# Designing a minibinder against ribosomal protein bL28

The starting design was an 87-residue helical minibinder that lay along the C-terminal helix of its target, large ribosomal subunit protein bL28. No binding was measured here; every structure and every outcome is a prediction.

Target sequence: MTRRCDITGKSVLSGNNVSHANNKSRRRFLPNLQDSALQSDALGHSVKLRVTPRGLATIEQKGGLDAFLLDTPNRKLTDEARTLKRRVAKAAARREAKSA

Starting design: MSEEELEERKQEIIEEFDDAVDSYIEAAAKMKKNGFSKKQKKKMGKFAKKLDKLRQKLYDLVNGNDLEEAEDIVTDLFILFIKLLRQ

A model of the two together, with the target as the first chain:
């Protein structure tokens, strides 16, 4: 029901009011979850995720979905993202074992 | 989740961990055929100790019904293997 990032679980929180800010920006409360198809090289296909633009930018900065998931502590991820991380890690480990 | 589903989940987690360990052992055996350097032998010993820690942690978490954290242990195992095999 609450709209949340599939990766971090962040949402637009109602408790984020600042009295001065309600006059400054008509856009600060925009729901900013985007349906994105993010390529996973380890899985061999893209994964559809609802992420914020900030989340997407972070993923790209880390070098893609796989690198982001593998570099992010589990406590910072949603249950869905932790499951995805395990799938990615398993696939990547399997590929490394075949190359060894 | 039902008690049957819980026990099935526990067994899946343990099996996934053990399968990953077996895959690691197979990969290490392939590398051994090509000869291990002193540095590789030292790295393998350090990873074996970390593996033992992860296995103990897994059993403690599974016995405590902390299955989300137990799945995180399996994820940590896969990441450990990625790091070992890439070096």
């Amino acid at each position: 029901m609450t709209r949340r990032c599939d990766i971090t679980g962040k949402s637009v929180l109602s408790g984020n009011n600042v009295s001065h800010a309600n006059n400054k920006s008509r856009r600060r409360f925009l729901p900013n979850l985007q349906d994105s198809a993010l390529q996973s090289d380890a899985l061999g296909h893209s994964v559809k995720l609802r992420v914020t633009p900030r989340g997407l930018a972070t993923i790209e900065q880390k070098g893609g979905l796989d690198a982001f998931l593998l570099d992010t502590p589990n406590r910072k991820l949603t249950d869905e993202a932790r499951t995805l991380k395990r799938r990615v890690a398993k696939a990547a480990a399997r590929r490394e074992a075949k190359s060894a | 989740m039902s008690e049957e589903e819980l026990e099935e989940r526990k067994q899946e987690i343990i099996e996934e961990f053990d399968d990953a360990v077996d895959s690691y052992i197979e990969a290490a055996a392939k590398m051994k055929k090509n000869g291990f350097s002193k540095k590789q032998k030292k790295k393998m010993g350090k990873f074996a100790k970390k593996l033992d820690k992860l296995r103990q942690k897994l059993y403690d978490l599974v016995n405590g019904n902390d299955l989300e954290e137990a799945e995180d242990i399996v994820t940590d195992l896969f990441i450990l293997f990625i790091k070992l095999l890439r070096q």

Most contacts came from the binder's third helix. Its Thr75, Phe78, Ile82 and Leu85 followed the target helix from Lys85 to Ala97, across a face rich in alanine, while its Ile79 touched target Leu70. Salt bridges joined binder Glu71 to target Arg86, binder Asp72 to target Arg82, and binder Arg86 to target Glu96. From the binder's first helix, Glu16 paired with target Arg86 and Lys90, and Ala27 and Met31 met the target's tail. Like charges sat close together where binder Arg9 approached target Arg86 and binder Glu68 approached target Asp79.

Each variant was made by editing the running best binder, initially this design, and was compared with it.

1. Glutamate in place of Phe78 reduced predicted binding. The ring, in the middle of the third helix, had rested on target Arg86, Ala89, Lys90 and Ala93. Glutamate kept all but Arg86 and hydrogen-bonded to the backbone of Lys90. A carboxylate is costly to bury against alanine methyl groups, which probably outweighed the new bond.

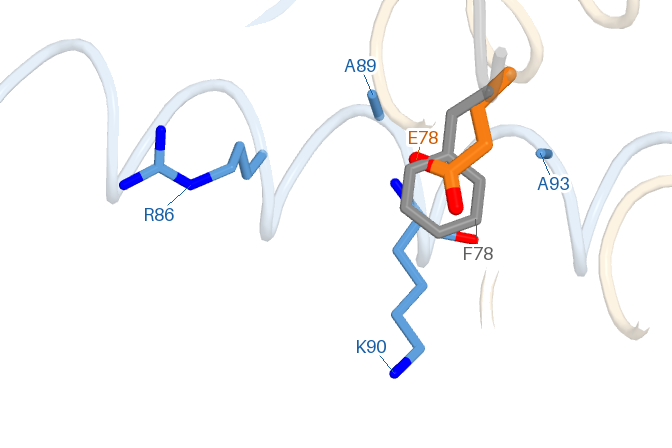
Glutamate in place of Phe78 near target Arg86, Ala89, Lys90 and Ala93, with the old side chain gray, the new one orange and target residues blue. Only one of the repeated predictions is pictured each time, with dashes for its possible hydrogen bonds; the text follows the consensus of the predictions, so the two can differ.

2. With glutamate in place of Asp72, predicted affinity fell. The longer side chain still touched target Asn74 but lost the salt bridge to target Arg82, and binder Val74, Thr75 and Ile82 each gave up some packing. The charge was the same, so the extra methylene presumably left it poorly positioned.

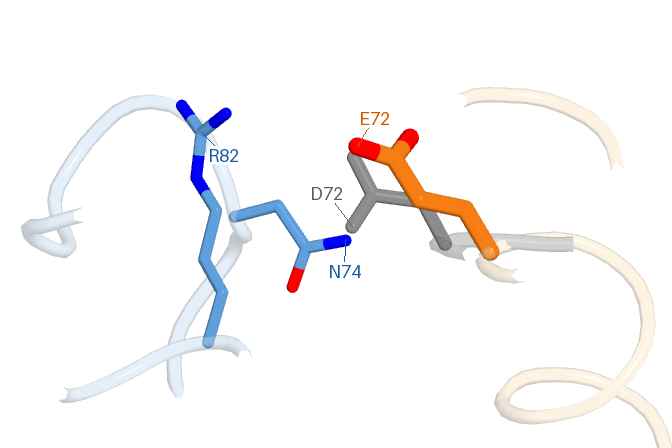
Glutamate in place of Asp72, with target Asn74 and Arg82.

3. A variant with tryptophan in place of Glu68 scored below the running best. The edit removed the like-charge pairing with target Asp79, laid the indole against Asp79 and Arg82, and added a hydrogen bond from the binder's backbone to that arginine. All of this looked favorable, and the contacts did not explain the result.

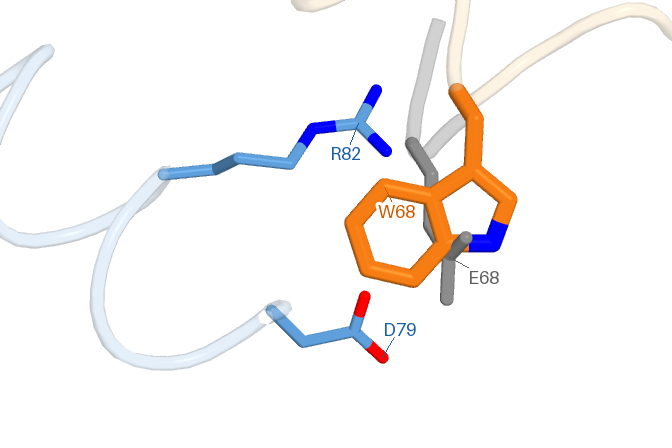
Tryptophan in place of Glu68, with target Asp79 and Arg82.

4. Aspartate in place of Glu71 lowered predicted affinity. The shorter acid kept both the packing and the salt bridge with target Arg86. At the far end of the interface, binder Lys30 took over from Met31 against target Ala100. That hinted at a small shift in seating but offered no clear cause.

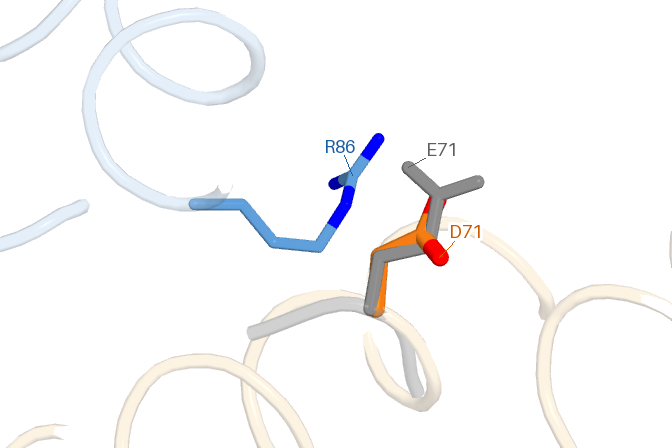
Aspartate in place of Glu71, with target Arg86.

5. Predicted binding was reduced by arginine in place of Lys30 together with glutamate in place of Phe78. The lysine, on the first helix, had made no lasting contact, whereas arginine hydrogen-bonded to the backbone of target Ala97 and touched Ala100. Glu78 again lost the ring's contact with target Arg86. Since that edit had been unfavorable alone, it was the likelier cause.

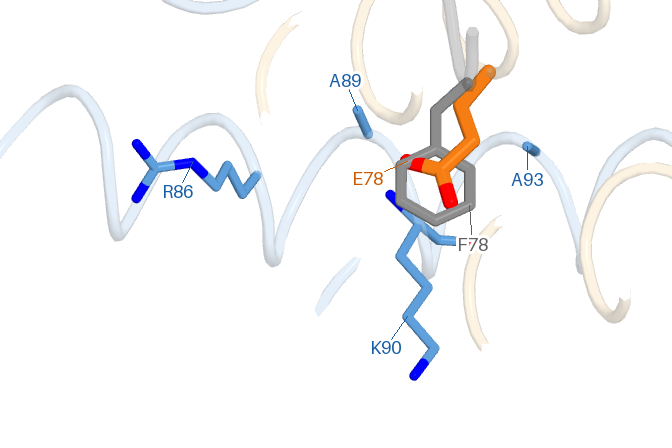
Glutamate in place of Phe78, with target Arg86, Ala89, Lys90 and Ala93.

6. Leucine in place of Arg86, at the binder's C-terminal end, scored below the running best. Leucine still lay against target Glu96 but could not form the arginine's salt bridge, and binder Met31 left target Ala100. The charge pair seemed to supply something that packing alone could not.

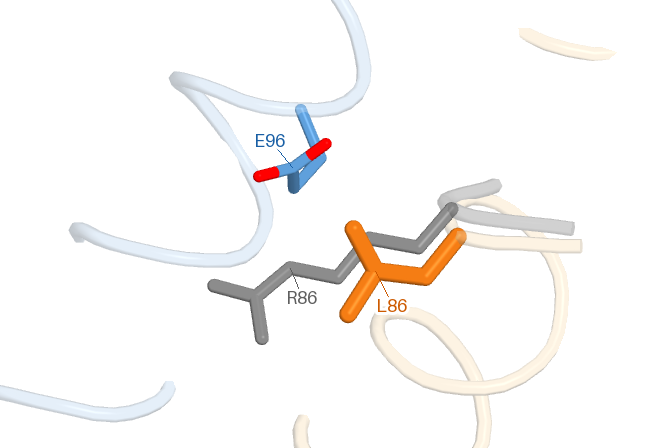
Leucine in place of binder Arg86, with target Glu96.

7. Valine in place of Asp72, combined with arginine in place of Leu85, made predicted affinity fall. The short, branched valine only grazed target Asn74, and the salt bridge to target Arg82 was gone. Binder Arg85 exchanged target Ala97 for Ala100 and touched Glu96 without forming a salt bridge. Binder Phe81 gained packing, but Glu71, Val74 and Phe78 all lost interactions with target Arg86. Either edit could have been responsible.

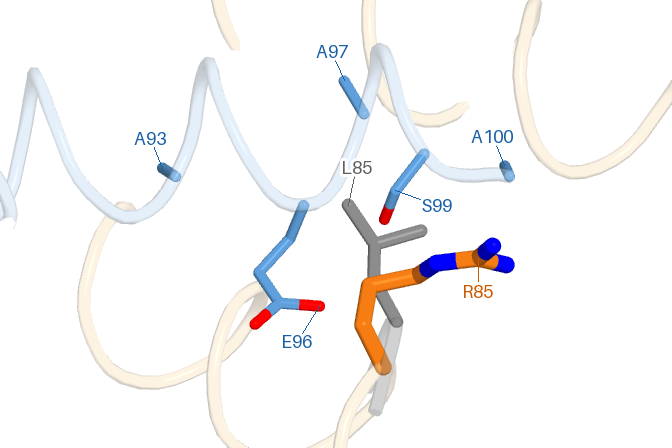
Arginine in place of Leu85, with target Ala93, Glu96, Ala97, Ser99 and Ala100.

8. Glutamine in place of Glu71 and leucine in place of Asp72 improved predicted binding, and the variant became the running best. Both acids gave up their salt bridges, yet Gln71 stayed against target Arg86, and Leu72 packed on target Asn74 and Arg82. Exposed salt bridges often gain little over solvation, and an arginine's stem offers a useful nonpolar surface. That may have favored the exchange, though neither edit was tested alone.

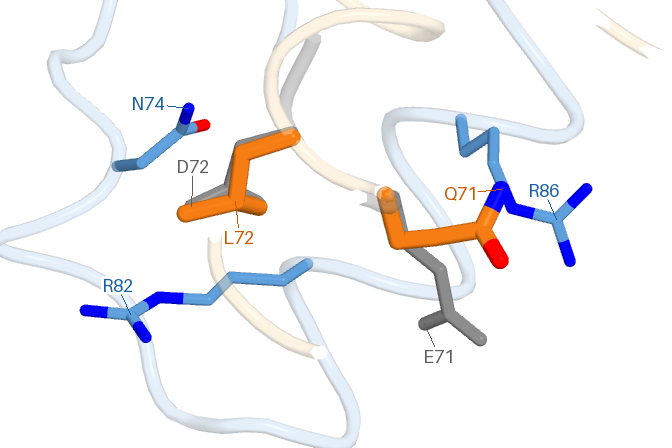
Leucine in place of Asp72 and glutamine in place of Glu71, with target Asn74, Arg82 and Arg86.

9. Predicted affinity fell steeply with asparagine in place of Asp76 and tryptophan in place of Phe78. The variant could not be placed reliably on the target, so its contacts were unknown. Asp76 had only brushed target Asn74, whereas Phe78 had sat at the center of the interface. Crowding by the larger indole was a plausible cause, but the edits could not be separated.

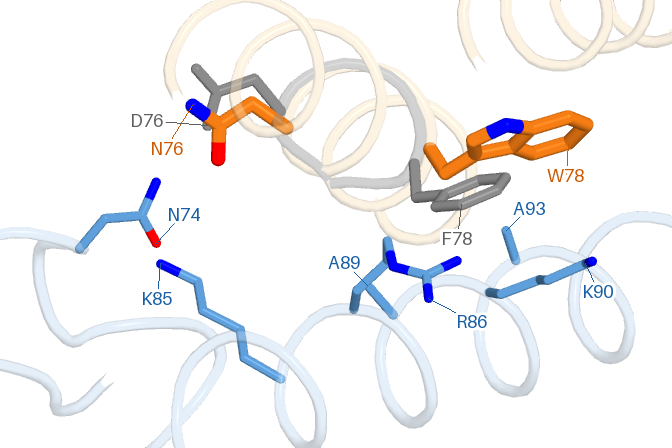
Tryptophan in place of Phe78 and asparagine in place of Asp76, overlaid on the earlier design's pose, with target Asn74, Lys85, Arg86, Ala89, Lys90 and Ala93.

10. Methionine in place of Ser23, with tyrosine in place of Phe81, scored below the running best. Methionine reached from the first helix to target Ala93 and Arg94, where serine had held no regular contact. Tyrosine settled on target Ala93 and Ala97, where phenylalanine had just skimmed Ala93. Binder Ala27 lost target Ala97, but with packing added overall, the contacts gave little reason for the decline.

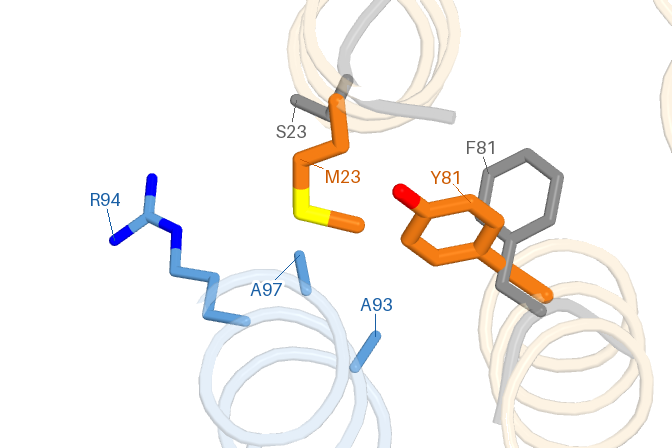
Tyrosine in place of Phe81 and methionine in place of Ser23, with target Ala93, Arg94 and Ala97.

11. Lysine in place of Asp52 and tyrosine in place of Phe81 together reduced predicted binding. Position 52, on the second helix, made no consistent contact with either charge. Tyr81 met target Ala93 and Ala97 only lightly, and binder Ala27 again came away from Ala97. Suspicion fell on the tyrosine, although an indirect effect of the charge reversal remained possible.

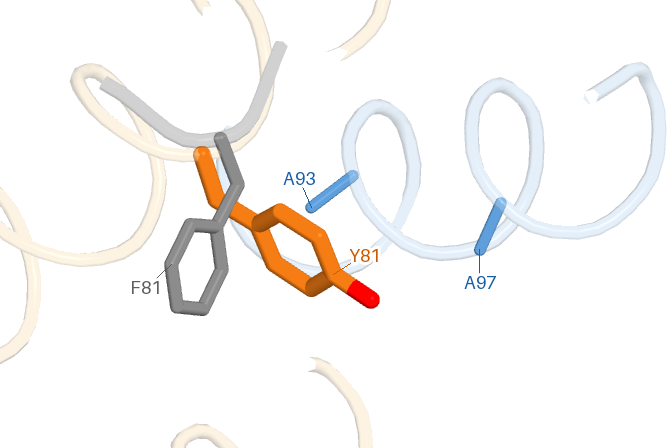
Tyrosine in place of Phe81, with target Ala93 and Ala97.

12. Tyrosine in place of Phe81, on its own, lowered predicted affinity. The ring sat more firmly on target Ala93, so lost contact was not the explanation. The added hydroxyl found no hydrogen-bond partner on the target and may have been poorly accommodated beside the alanines. This edit could thus have accounted for the previous two results.

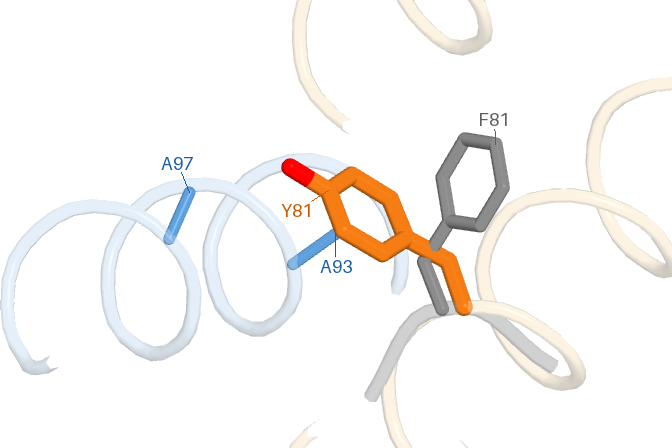
Tyrosine in place of Phe81, with target Ala93 and Ala97.

13. Methionine in place of Leu85 raised predicted affinity and was carried into the running best. Leucine had touched target Glu96 and Ala97, and methionine kept only Glu96. The gains appeared on the first helix, where binder Glu26 replaced Ala27 against target Ala97, and binder Lys30 hydrogen-bonded to the backbone of target Ala97 and Lys98. The flexible, unbranched side chain may have let the end of the target helix settle toward these residues.

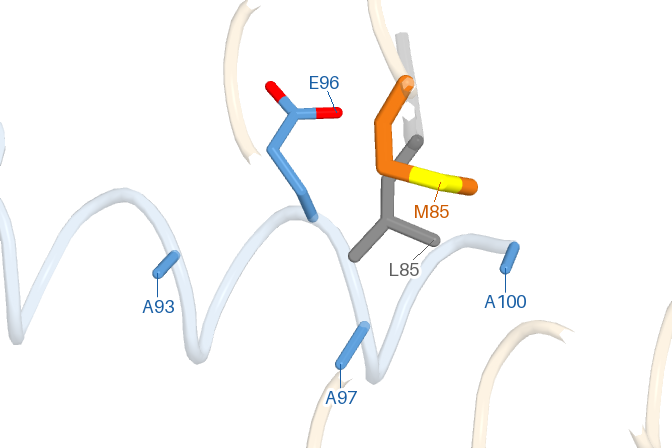
Methionine in place of Leu85, with target Ala93, Glu96, Ala97 and Ala100.

14. A variant with alanine in place of Leu72 and tyrosine in place of Phe81 scored far below the running best. Alanine scarcely reached target Asn74, on which leucine had packed, while Tyr81 kept the ring's contacts with target Ala93 and Ala97. Binder Thr75 lost target Arg86, Glu26 lost target Ala97, and Lys30 lost its bond to target Lys98. Tyrosine alone had cost less in an earlier background, suggesting that trimming the leucine added to the damage.

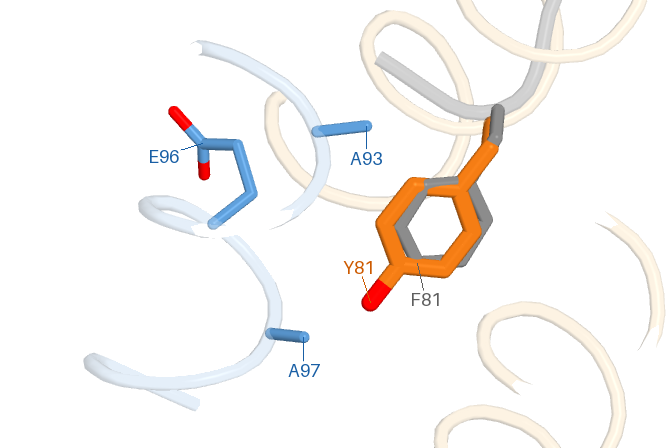
Tyrosine in place of Phe81, with target Ala93, Glu96 and Ala97.

15. Glutamate in place of Ala27 and tyrosine in place of Thr75 greatly reduced predicted binding. No trustworthy pose emerged. The compact threonine had fitted against target Lys85 and Arg86, where an aromatic ring might have forced the helices apart. Ala27 had been in slight contact with target Ala100, and a larger, charged residue there could also have interfered.

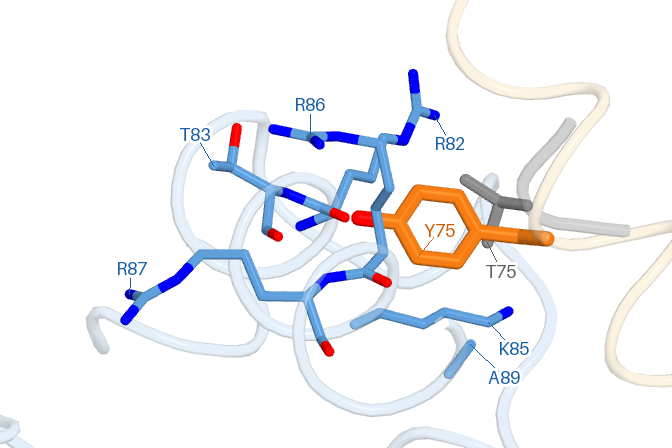
Tyrosine in place of Thr75, overlaid on the earlier design's pose, with target Arg82, Thr83, Lys85, Arg86, Arg87 and Ala89.

16. With tryptophan in place of Ser23 and tyrosine in place of binder Arg86, predicted affinity fell. Tryptophan spread over target Lys90, Ala93, Arg94 and Ala97, a patch that serine had hardly touched. Tyr86, however, lost both the packing and the salt bridge with target Glu96, and binder Glu26 and Lys30 loosened their hold on the target's tail. The lost salt bridge echoed the result with leucine at 86, though the tryptophan might also have contributed.

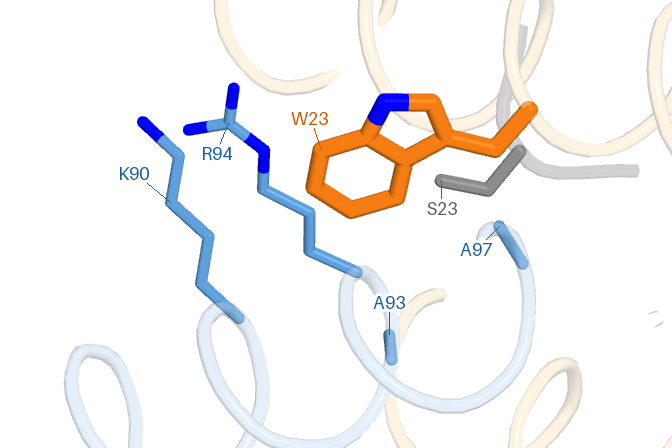
Tryptophan in place of Ser23, with target Lys90, Ala93, Arg94 and Ala97.

17. Methionine in place of Ser23 and arginine in place of Glu68 improved predicted binding, and both edits were kept. Methionine turned glancing contacts with target Ala93, Arg94 and Ala97 into full packing. Glu68 had by then no stable contact, whereas arginine formed a salt bridge with target Asp79, supplying an opposite charge that tryptophan had not. Both changes were chemically sensible, and neither could be credited separately.

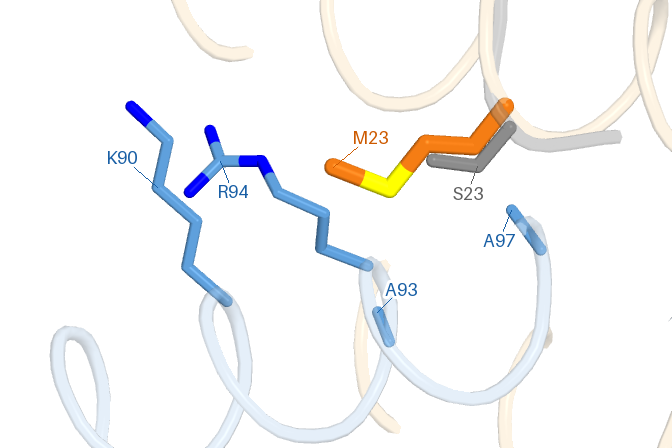
Methionine in place of Ser23, with target Lys90, Ala93, Arg94 and Ala97.

That last variant was the overall best. It scored far above the starting design, with a confidently predicted interface, and carried the new residues Met23, Arg68, Gln71, Leu72 and Met85.

Final design: MSEEELEERKQEIIEEFDDAVDMYIEAAAKMKKNGFSKKQKKKMGKFAKKLDKLRQKLYDLVNGNDLREAQLIVTDLFILFIKLMRQ

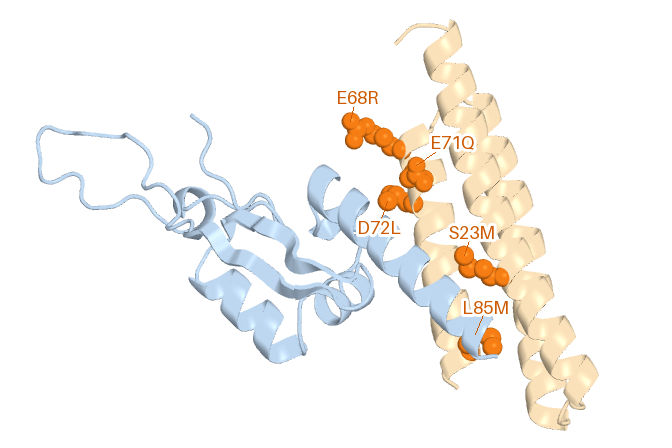
The final complex, with the target pale blue, the binder pale orange and side chains that differ from the start as orange spheres.

For this target, the predictions favored a closely fitted nonpolar cover over Ala89, Ala92, Ala93 and Ala97. The binder supplied it with phenylalanine at 78 and 81, isoleucine at 82 and methionine at 23, with a flexible methionine at 85 alongside. Farther along, the best design had compact Thr75 against target Lys85 and Arg86, Ile79 on target Leu70, neutral Gln71 on target Arg86, and a leucine at 72 long enough to reach target Asn74 and Arg82.

Around that core, the predictions favored complementary charges: binder Arg86 with target Glu96, binder Arg68 with target Asp79, binder Glu16 with target Arg86 and Lys90, and binder Asp19 with that same lysine. Binder Lys30 held the backbone at the target's tail.

They argued against an acid at binder position 78, tyrosine at 81, tryptophan at 68, changing the length of the original acids at 71 and 72, and removing the arginine at 86. Small side chains at 72 and bulkier ones at 75 or 78 also looked risky, though these were seen only alongside other edits. Added contact alone was a poor guide to predicted affinity.